# Fitting a helical minibinder to AMP nucleosidase

A tyrosine stands out from one helix of AMP nucleosidase, with hydrophobic side chains and an aspartate nearby. The 69-residue minibinder considered here brings both of its helices against this residue. Every structure described is a prediction, and every verdict on binding is computed from the modelled interface rather than measured.

Target sequence: MTEPESTAPVIAVFASDKGPGDPERASIMSQTGTYFAKRGARIVCLAENGIIPVPLITAARAAGGHVQIIADTSIVLPPALSGVTMDVLSMREERLERLAQLAQAYVALPGSLASASALFGTWAAARLQGRTPPVVMLNRHKAYEVIRGYAADVLSPGLVGYDRAVQFADTIEDLWARLSRLISETR

Starting binder: RKKAKKLIRYIIRKYMVYKKRLKKYFKKKEEDDDEEDEDEIEEEFEEALAALKEALIFFIDPAKEKMKQ

Predicted complex (target, then binder):
């Protein structure tokens, strides 16, 4: 490893610009990619079923950040993304296991609830590997409010250490603040 | 006492409550709008909620992990 960022956090960002929902999802992806890259984070992301979170990847790389794609066999990178590291794994469980191996923290951006499903699948895979990395979900305009409500009911005080398992942020700034604090506490 | 078993039953019971809330919400939306996209959104909500339920079970009860080793 010749890069000075060998201690830089690797964050799995789950995002999709497909499906009905927040019309600003592409902008949120771009802002997140730029924000994380400027703070030295490395991003790993999932690309499946022909869908690539392009705004996240392009913004992070334009800001000088490193991005790695974990993809299924359906993914063909557009020319704008040539040269991006991409690992192709045909089985979804293999992709989630690889994400779990690479990332120290998980983030879900609003736009598609499939992103939340992939995040929690990866989180379970990390648990099987003996780890419990932090999860922070961007709950902009209550995009994940049902998930937040369920988590709050189940992880109420006295049952489980909820504040370290799954957290919710309203802004990208808050998302990063929570994420960086939680990563620092596990190191 | 079986504290982990009680927690798992609670996790599952609350999952069923929130699943019912989702069905009610999408049933109201169908009365106003019957687009096929709402069926896909409902399915995605259910999948995400189920994935969280399963992850919480693994997080709370390590005994489930021993069965997979």
């Amino acid at each position: 490893m010749t890069e000075p960022e060998s201690t830089a956090p690797v964050i799995a960002v789950f995002a999709s610009d497909k499906g009905p929902g927040d019309p600003e999802r592409a902008s949120i992806m771009s802002q997140t990619g730029t924000y994380f890259a400027k703070r030295g984070a490395r991003i790993v992301c999932l690309a499946e079923n022909g869908i690539i979170p392009v705004p996240l990847i392009t913004a992070a790389r334009a800001a000088g950040g490193h991005v790695q794609i974990i993809a299924d066999t359906s993914i063909v990178l557009p020319p704008a993304l040539s040269g991006v590291t991409m690992d192709v794994l045909s089985m979804r469980e293999e992709r989630l296991e690889r994400l779990a191996q690479l990332a120290q923290a998980y983030v879900a951006l609003p736009g598609s609830l499939a992103s939340a499903s992939a995040l929690f699948g990866t989180w379970a895979a990390a648990r099987l590997q003996g780890r419990t990395p932090p999860v922070v979900m961007l709950n902009r305009h209550k995009a994940y409010e049902v998930i937040r409500g369920y988590a709050a009911d189940v992880l109420s005080p006295g049952l489980v250490g909820y504040d370290r398992a799954v957290q919710f942020a309203d802004t990208i700034e808050d998302l990063w603040a929570r994420l960086s604090r939680l990563i620092s506490e596990t190191r | 006492r079986k504290k982990a078993k009680k927690l798992i039953r609670y996790i599952i019971r609350k999952y069923m409550v929130y699943k019912k809330r989702l069905k009610k919400y999408f049933k109201k939306k169908e009365e106003d709008d019957d687009e096929e996209d709402e069926d896909e959104i409902e399915e995605e909500f259910e999948e995400a909620l189920a994935a969280l339920k399963e992850a919480l079970i693994f997080f709370i009860d390590p005994a489930k992990e021993k069965m997979k080793q």

The tyrosine is the target's Y150. From helix 1 of the binder, K14, Y15 and Y18 lie against it, while K14 and Y18 also make polar contacts with the neighboring D153. Helix 2 runs from the target's P20 past L113 and F120 to W123. Apart from G19 and P20, all target residues mentioned are numbered above 100. Each design below adds substitutions to the best binder so far, the incumbent, and is compared with it.

## The helix pair around Y150

With L22F+A55L, predicted binding is far weaker. In the starting binder, L22 rests on the target's V146 and A55 on W123, but the variant cannot be placed with confidence. Both substitutions add bulk, so crowding is plausible, although this design cannot show where.

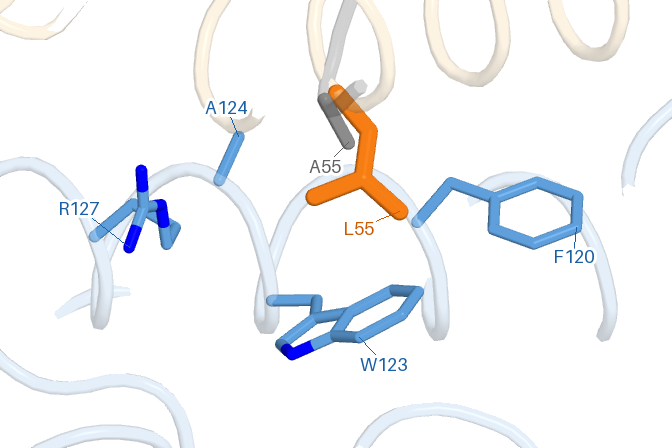
A55L near target F120, W123, A124 and R127, with the old side chain gray, the new one orange and target residues blue. These views use one predicted model apiece and draw its polar contacts as dashes; the description keeps to bonds found in a majority of the models.

Y15H is disfavored by the calculation. Binder Y15 lies against the target's Y150, and with histidine in its place no reliable pose emerges. The smaller, more polar ring is probably a poorer partner for the target's tyrosine.

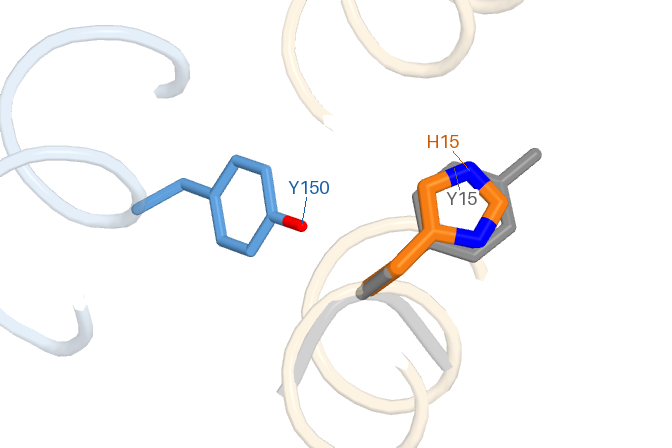
Y15H beside target Y150.

A55L+P62F gives stronger predicted binding and becomes the incumbent. Alanine 55 touched W123, whereas leucine reaches the target's F120, I147 and Y150. Proline 62 only grazed R127, whereas phenylalanine nestles among R127, T132, L159, Y162 and A165. The binder shifts, picking up contacts with A114 and A116 and losing those of its I41 with P20 and L49 with Y150.

Better filling of a hydrophobic surface likely explains the gain, and removing proline may also steady the helix, but neither substitution can be credited alone. Since L55 is accommodated here, L22F becomes the likelier culprit in the first design.

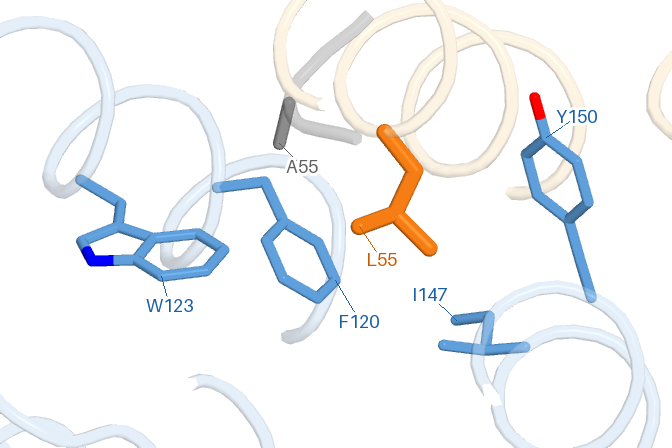
A55L among target F120, W123, I147 and Y150, with the old binder laid onto the new pose.

For Y15F, predicted binding is essentially unchanged, and the incumbent stays. Phenylalanine meets the target's Y150 just as tyrosine does. Taken with the histidine result, this suggests that position 15 needs a hydrophobic ring and can spare the hydroxyl.

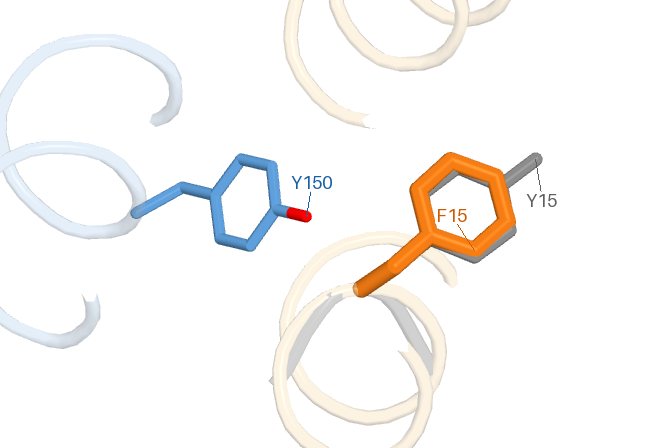
Y15F beside target Y150.

## D153 and the surrounding hydrophobic surface

The calculation strongly disfavors Y18K. Binder Y18 spreads across the target's V146, G149, Y150 and D153, hydrogen bonding to both D153 and the G149 backbone. The lysine variant has no dependable pose. Lysine could in principle pair with the aspartate, but a flexible charged chain apparently cannot replace a flat ring with a well-placed hydroxyl.

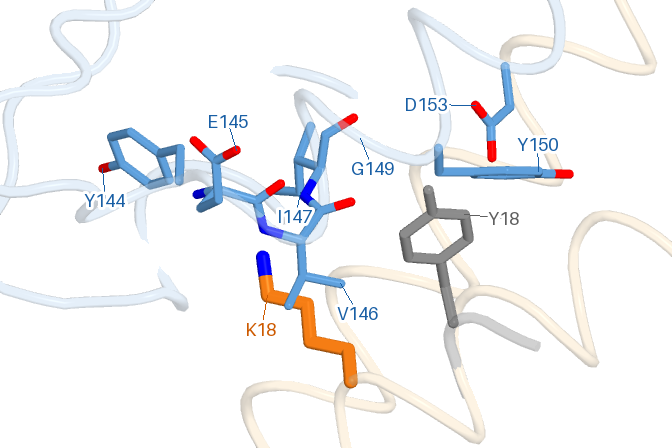
Y18K near target V146, G149, Y150 and D153, overlaid on the earlier pose.

E44F+F59Y leaves predicted binding about level and is not retained. At binder position 44, phenylalanine adds the target's G19 and A114 to the existing P20 contact. At 59, tyrosine keeps Y150, A151 and V154 but exchanges L155 and L159 for Y162. The salt bridge from binder E65 to R127 also disappears, so gains and losses may cancel.

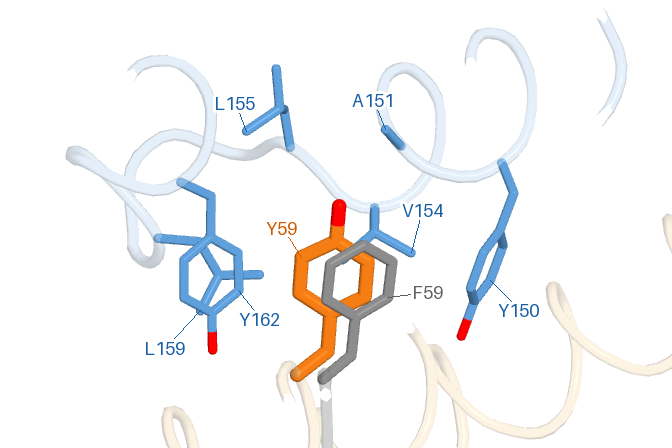
F59Y among target Y150, A151, V154, L155, L159 and Y162.

K14Y makes predicted binding much weaker. Binder K14 lies along the target's Y150 and forms a salt bridge with D153, and the model cannot settle on a pose for the variant. Tyrosine removes the positive charge and puts a rigid ring beside Y18, and either effect could account for the loss.

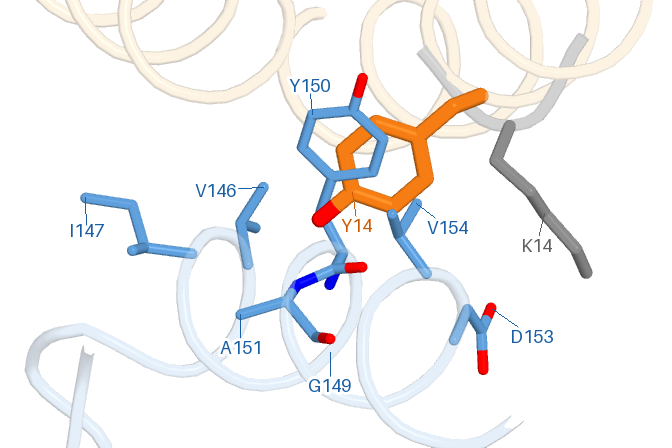
K14Y near target Y150, D153 and V154, overlaid on the earlier pose.

Y18Q+A51Q is also heavily disfavored, and its placement is uncertain. Glutamine can hydrogen bond but lacks the broad face of binder Y18. At 51, it puts a longer chain where alanine sits close to the target's A116 and S117. Losing Y18 could be enough to explain the result, so the effect of Q51 is unknown.

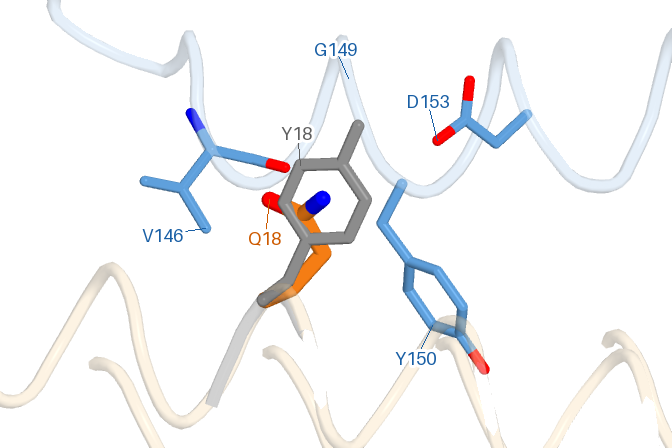
Y18Q near target V146, G149, Y150 and D153, overlaid on the earlier pose.

Under A63I, predicted binding weakens. Isoleucine makes real contact with the target's L159, which alanine only brushes. However, binder F59 trades L155 and L159 for Y162, and binder L7 moves from G158 to P157. A new hydrophobic contact can thus displace existing ones, though F59Y loses similar contacts in a neutral design, leaving the penalty only partly explained.

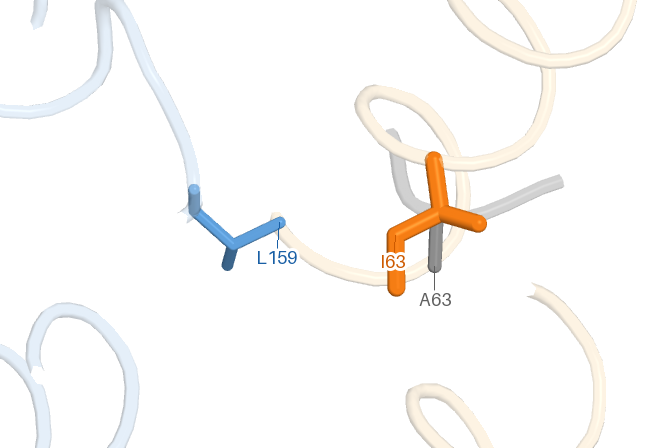
A63I beside target L159.

E40D+L55N yields far weaker predicted binding, with no trustworthy pose. Binder E40 scarcely reaches the target's P20, while L55 sits among F120, I147 and Y150. The likelier cause is therefore asparagine, whose polar amide suits such nonpolar surroundings poorly, although the two substitutions are not separated.

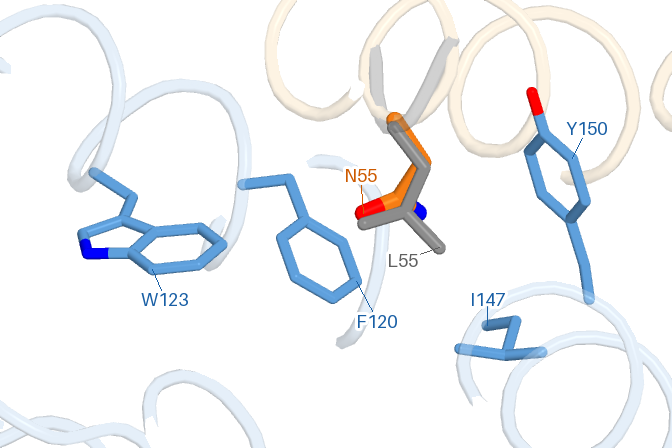
L55N among target F120, W123, I147 and Y150, overlaid on the earlier pose.

L7Y+Y18E fares much worse than the incumbent in the calculation, which finds no convincing arrangement. Binder L7 normally rests on the target's G158 and L159, where tyrosine might be too large. Glutamate at 18 both removes the ring and brings a negative charge toward D153, which alone could explain the weaker prediction.

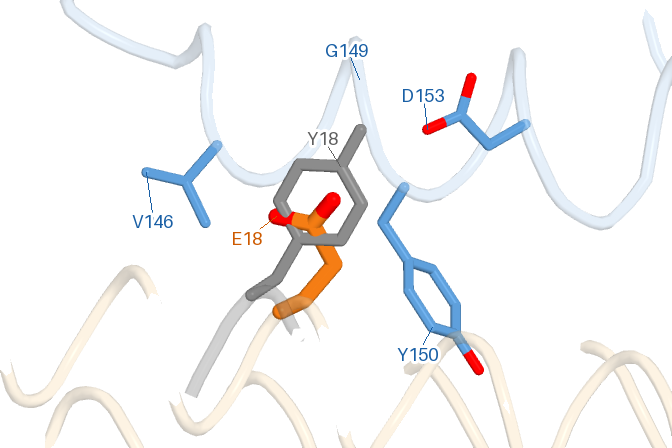
Y18E near target V146, G149, Y150 and D153.

## From the S112 loop to R127

With A48G, predicted binding is far stronger, and this design becomes the incumbent. Alanine presses on the target's L113, while glycine hardly touches it. The new contacts appear one helical turn away, where binder E44 now lies against S112 and hydrogen bonds to it and to the L113 backbone. Removing a methyl group probably lets the helix approach closely enough to make these bonds, outweighing glycine's usual cost to helix stability.

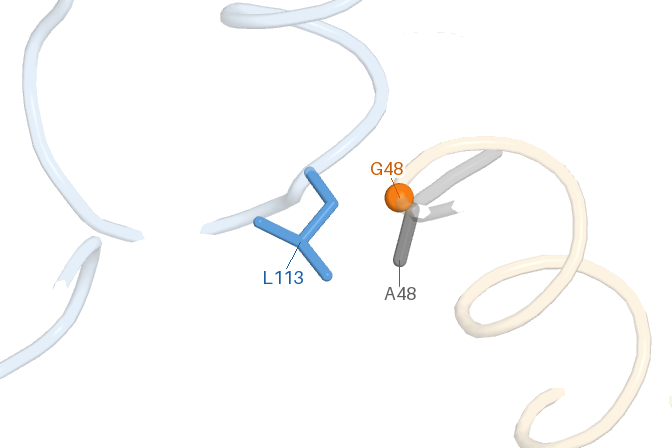
A48G beside target L113.

The calculation weighs heavily against F26K+D61S and cannot place the variant reliably. In the incumbent, binder F26 covers the target's L113 and D61 forms a salt bridge with R127. The design gives up both a hydrophobic contact and a charge pair, and their separate costs cannot be told apart.

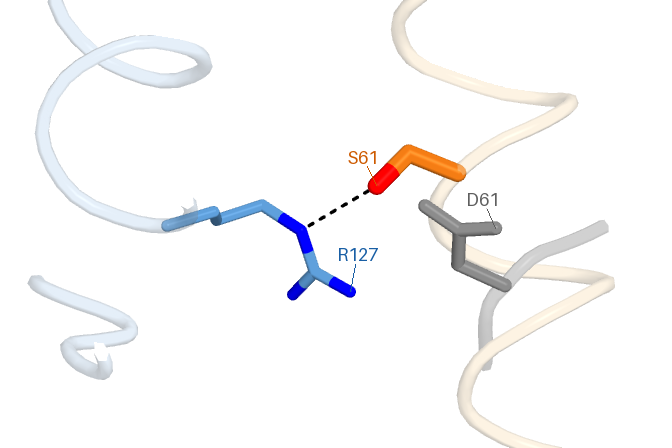
D61S beside target R127.

Predicted binding drops sharply for E44Y+L55I, again without a credible pose. Tyrosine replaces the binder glutamate that bonds to the target's S112 and L113. An aromatic residue was tolerated here earlier, but before those bonds existed. Isoleucine branches closer to the backbone than leucine and may fit poorly against F120 and Y150. Either substitution could be responsible.

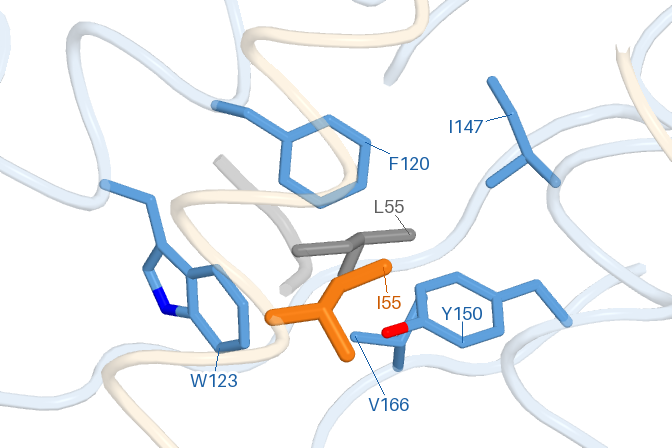
L55I near target F120, W123, I147 and Y150, overlaid on the earlier pose.

F58K+E65K is neither favored nor disfavored, so the incumbent stands. Binder F58 contacts the target's W123, A124 and R127, while lysine keeps W123 and hydrogen bonds to its backbone. K65 gives up the salt bridge to R127 and the hydrogen bond to Y162 that glutamate makes. Both lysines sit near the positive R127, so the contacts do not readily explain the neutral result. This edge may simply be forgiving.

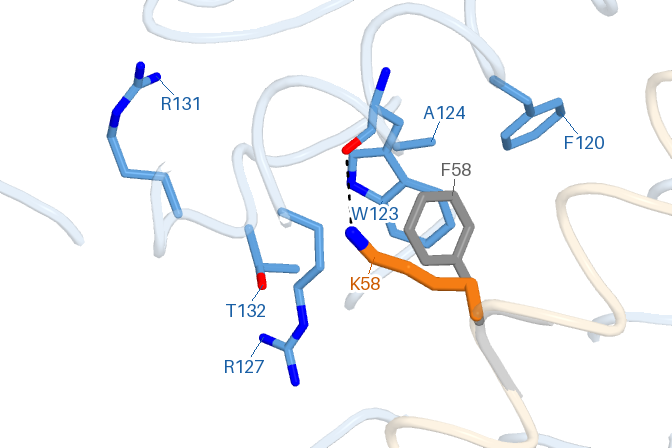
F58K near target W123, A124 and R127.

## The D153 and F120 flanks

Y15L+Y18R leads to much weaker predicted binding and an unresolved pose. It removes two binder rings that meet the target's Y150. Arginine offers a flat group and a charge complementary to D153, yet this design fares like every other that replaces Y18. The effect of leucine at 15 cannot be isolated.

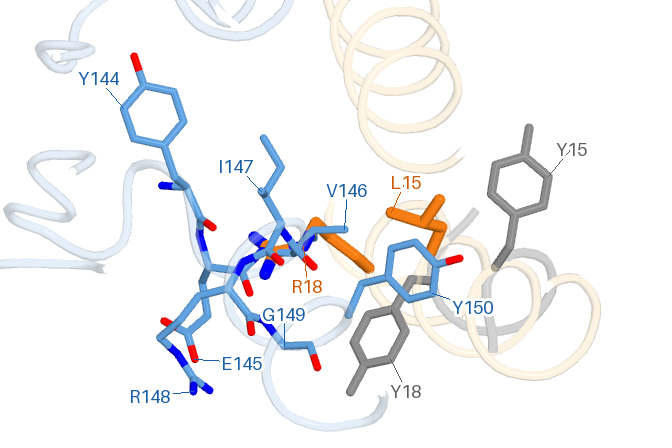
Y18R and Y15L near target V146, G149 and Y150, overlaid on the earlier pose.

Y10R+E40R is disfavored by the calculation. Binder Y10 hydrogen bonds to the target's D153 backbone, whereas arginine merely skims D153, V154 and S156. E40 lies against G19 and P20, but R40 only grazes P20. Binder F62 also loses A165, and E65 its bond to Y162. Several small losses probably add up.

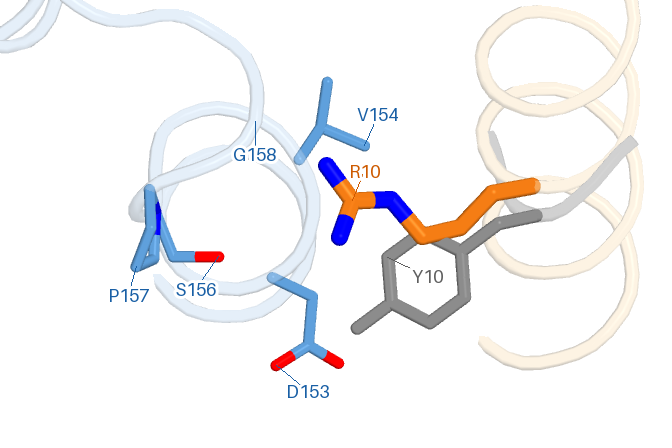
Y10R near target D153, V154 and S156.

For E54L+F58I, predicted binding is stronger, and the design replaces the incumbent. Leucine 54 keeps the target's F120 and adds G121, presenting a nonpolar side chain where glutamate carried a charge. Isoleucine 58 retains W123 and A124 but releases R127. Nearby, binder F62 gains L155 while L52 loses I147. A better hydrophobic match is a reasonable inference, with the credit belonging to the pair.

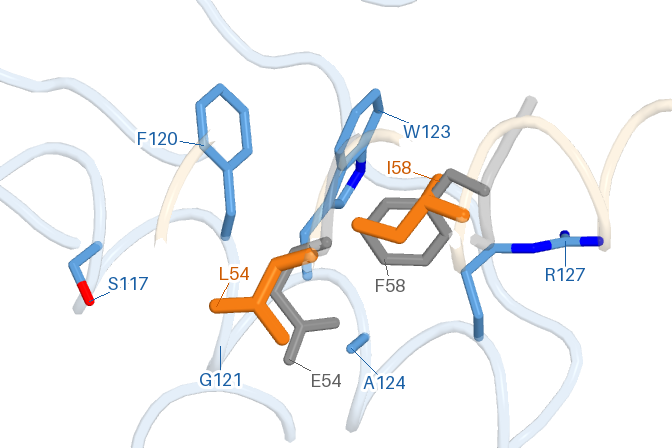
F58I and E54L near target F120, G121, W123, A124 and R127.

## What the target asks of a binder

The best design overall carries A48G+E54L+A55L+F58I+P62F. Its interface is modelled with confidence, and its predicted binding is far stronger than that of the starting binder.

Final binder: RKKAKKLIRYIIRKYMVYKKRLKKYFKKKEEDDDEEDEDEIEEEFEEGLAALKLLLIIFIDFAKEKMKQ

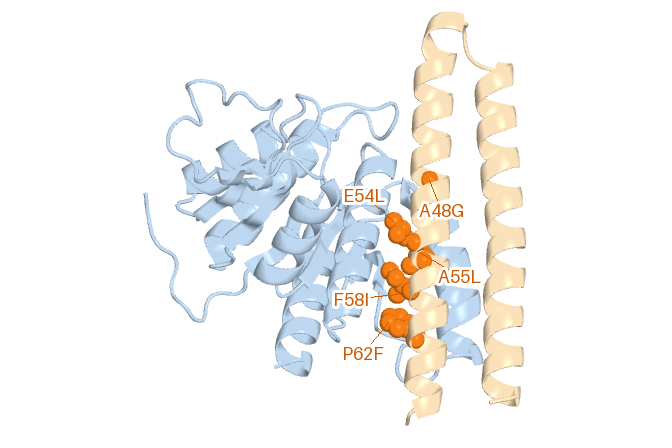
The final complex, with the target pale blue, the binder pale orange and side chains that differ from the start as orange spheres.

On helix 1, the predictions favor keeping the residues gathered around the target's Y150 and D153: tyrosine at 18 for its ring and hydrogen bonds, lysine at 14 for the salt bridge, and tyrosine or phenylalanine at 15. Y10 supports this group through the D153 backbone.

On helix 2, they favor glycine at 48, which appears to make room for E44 to bond to the target's S112 and L113. Beyond that, they favor hydrophobic side chains: L54, L55 and I58 along the target's F120 and W123, F59 against Y150 and V154, and F62 reaching L159 and Y162. Most of these preferences rest on paired substitutions and are less certain individually.

The calculations advise against replacing binder Y18 or K14, putting histidine at 15 or enlarging A63. More tentatively, they discourage a larger residue at 22, asparagine or isoleucine at 55, and giving up F26 and D61 together. The favored binder covers the target's hydrophobic surface closely while leaving its polar groups room to reach their partners.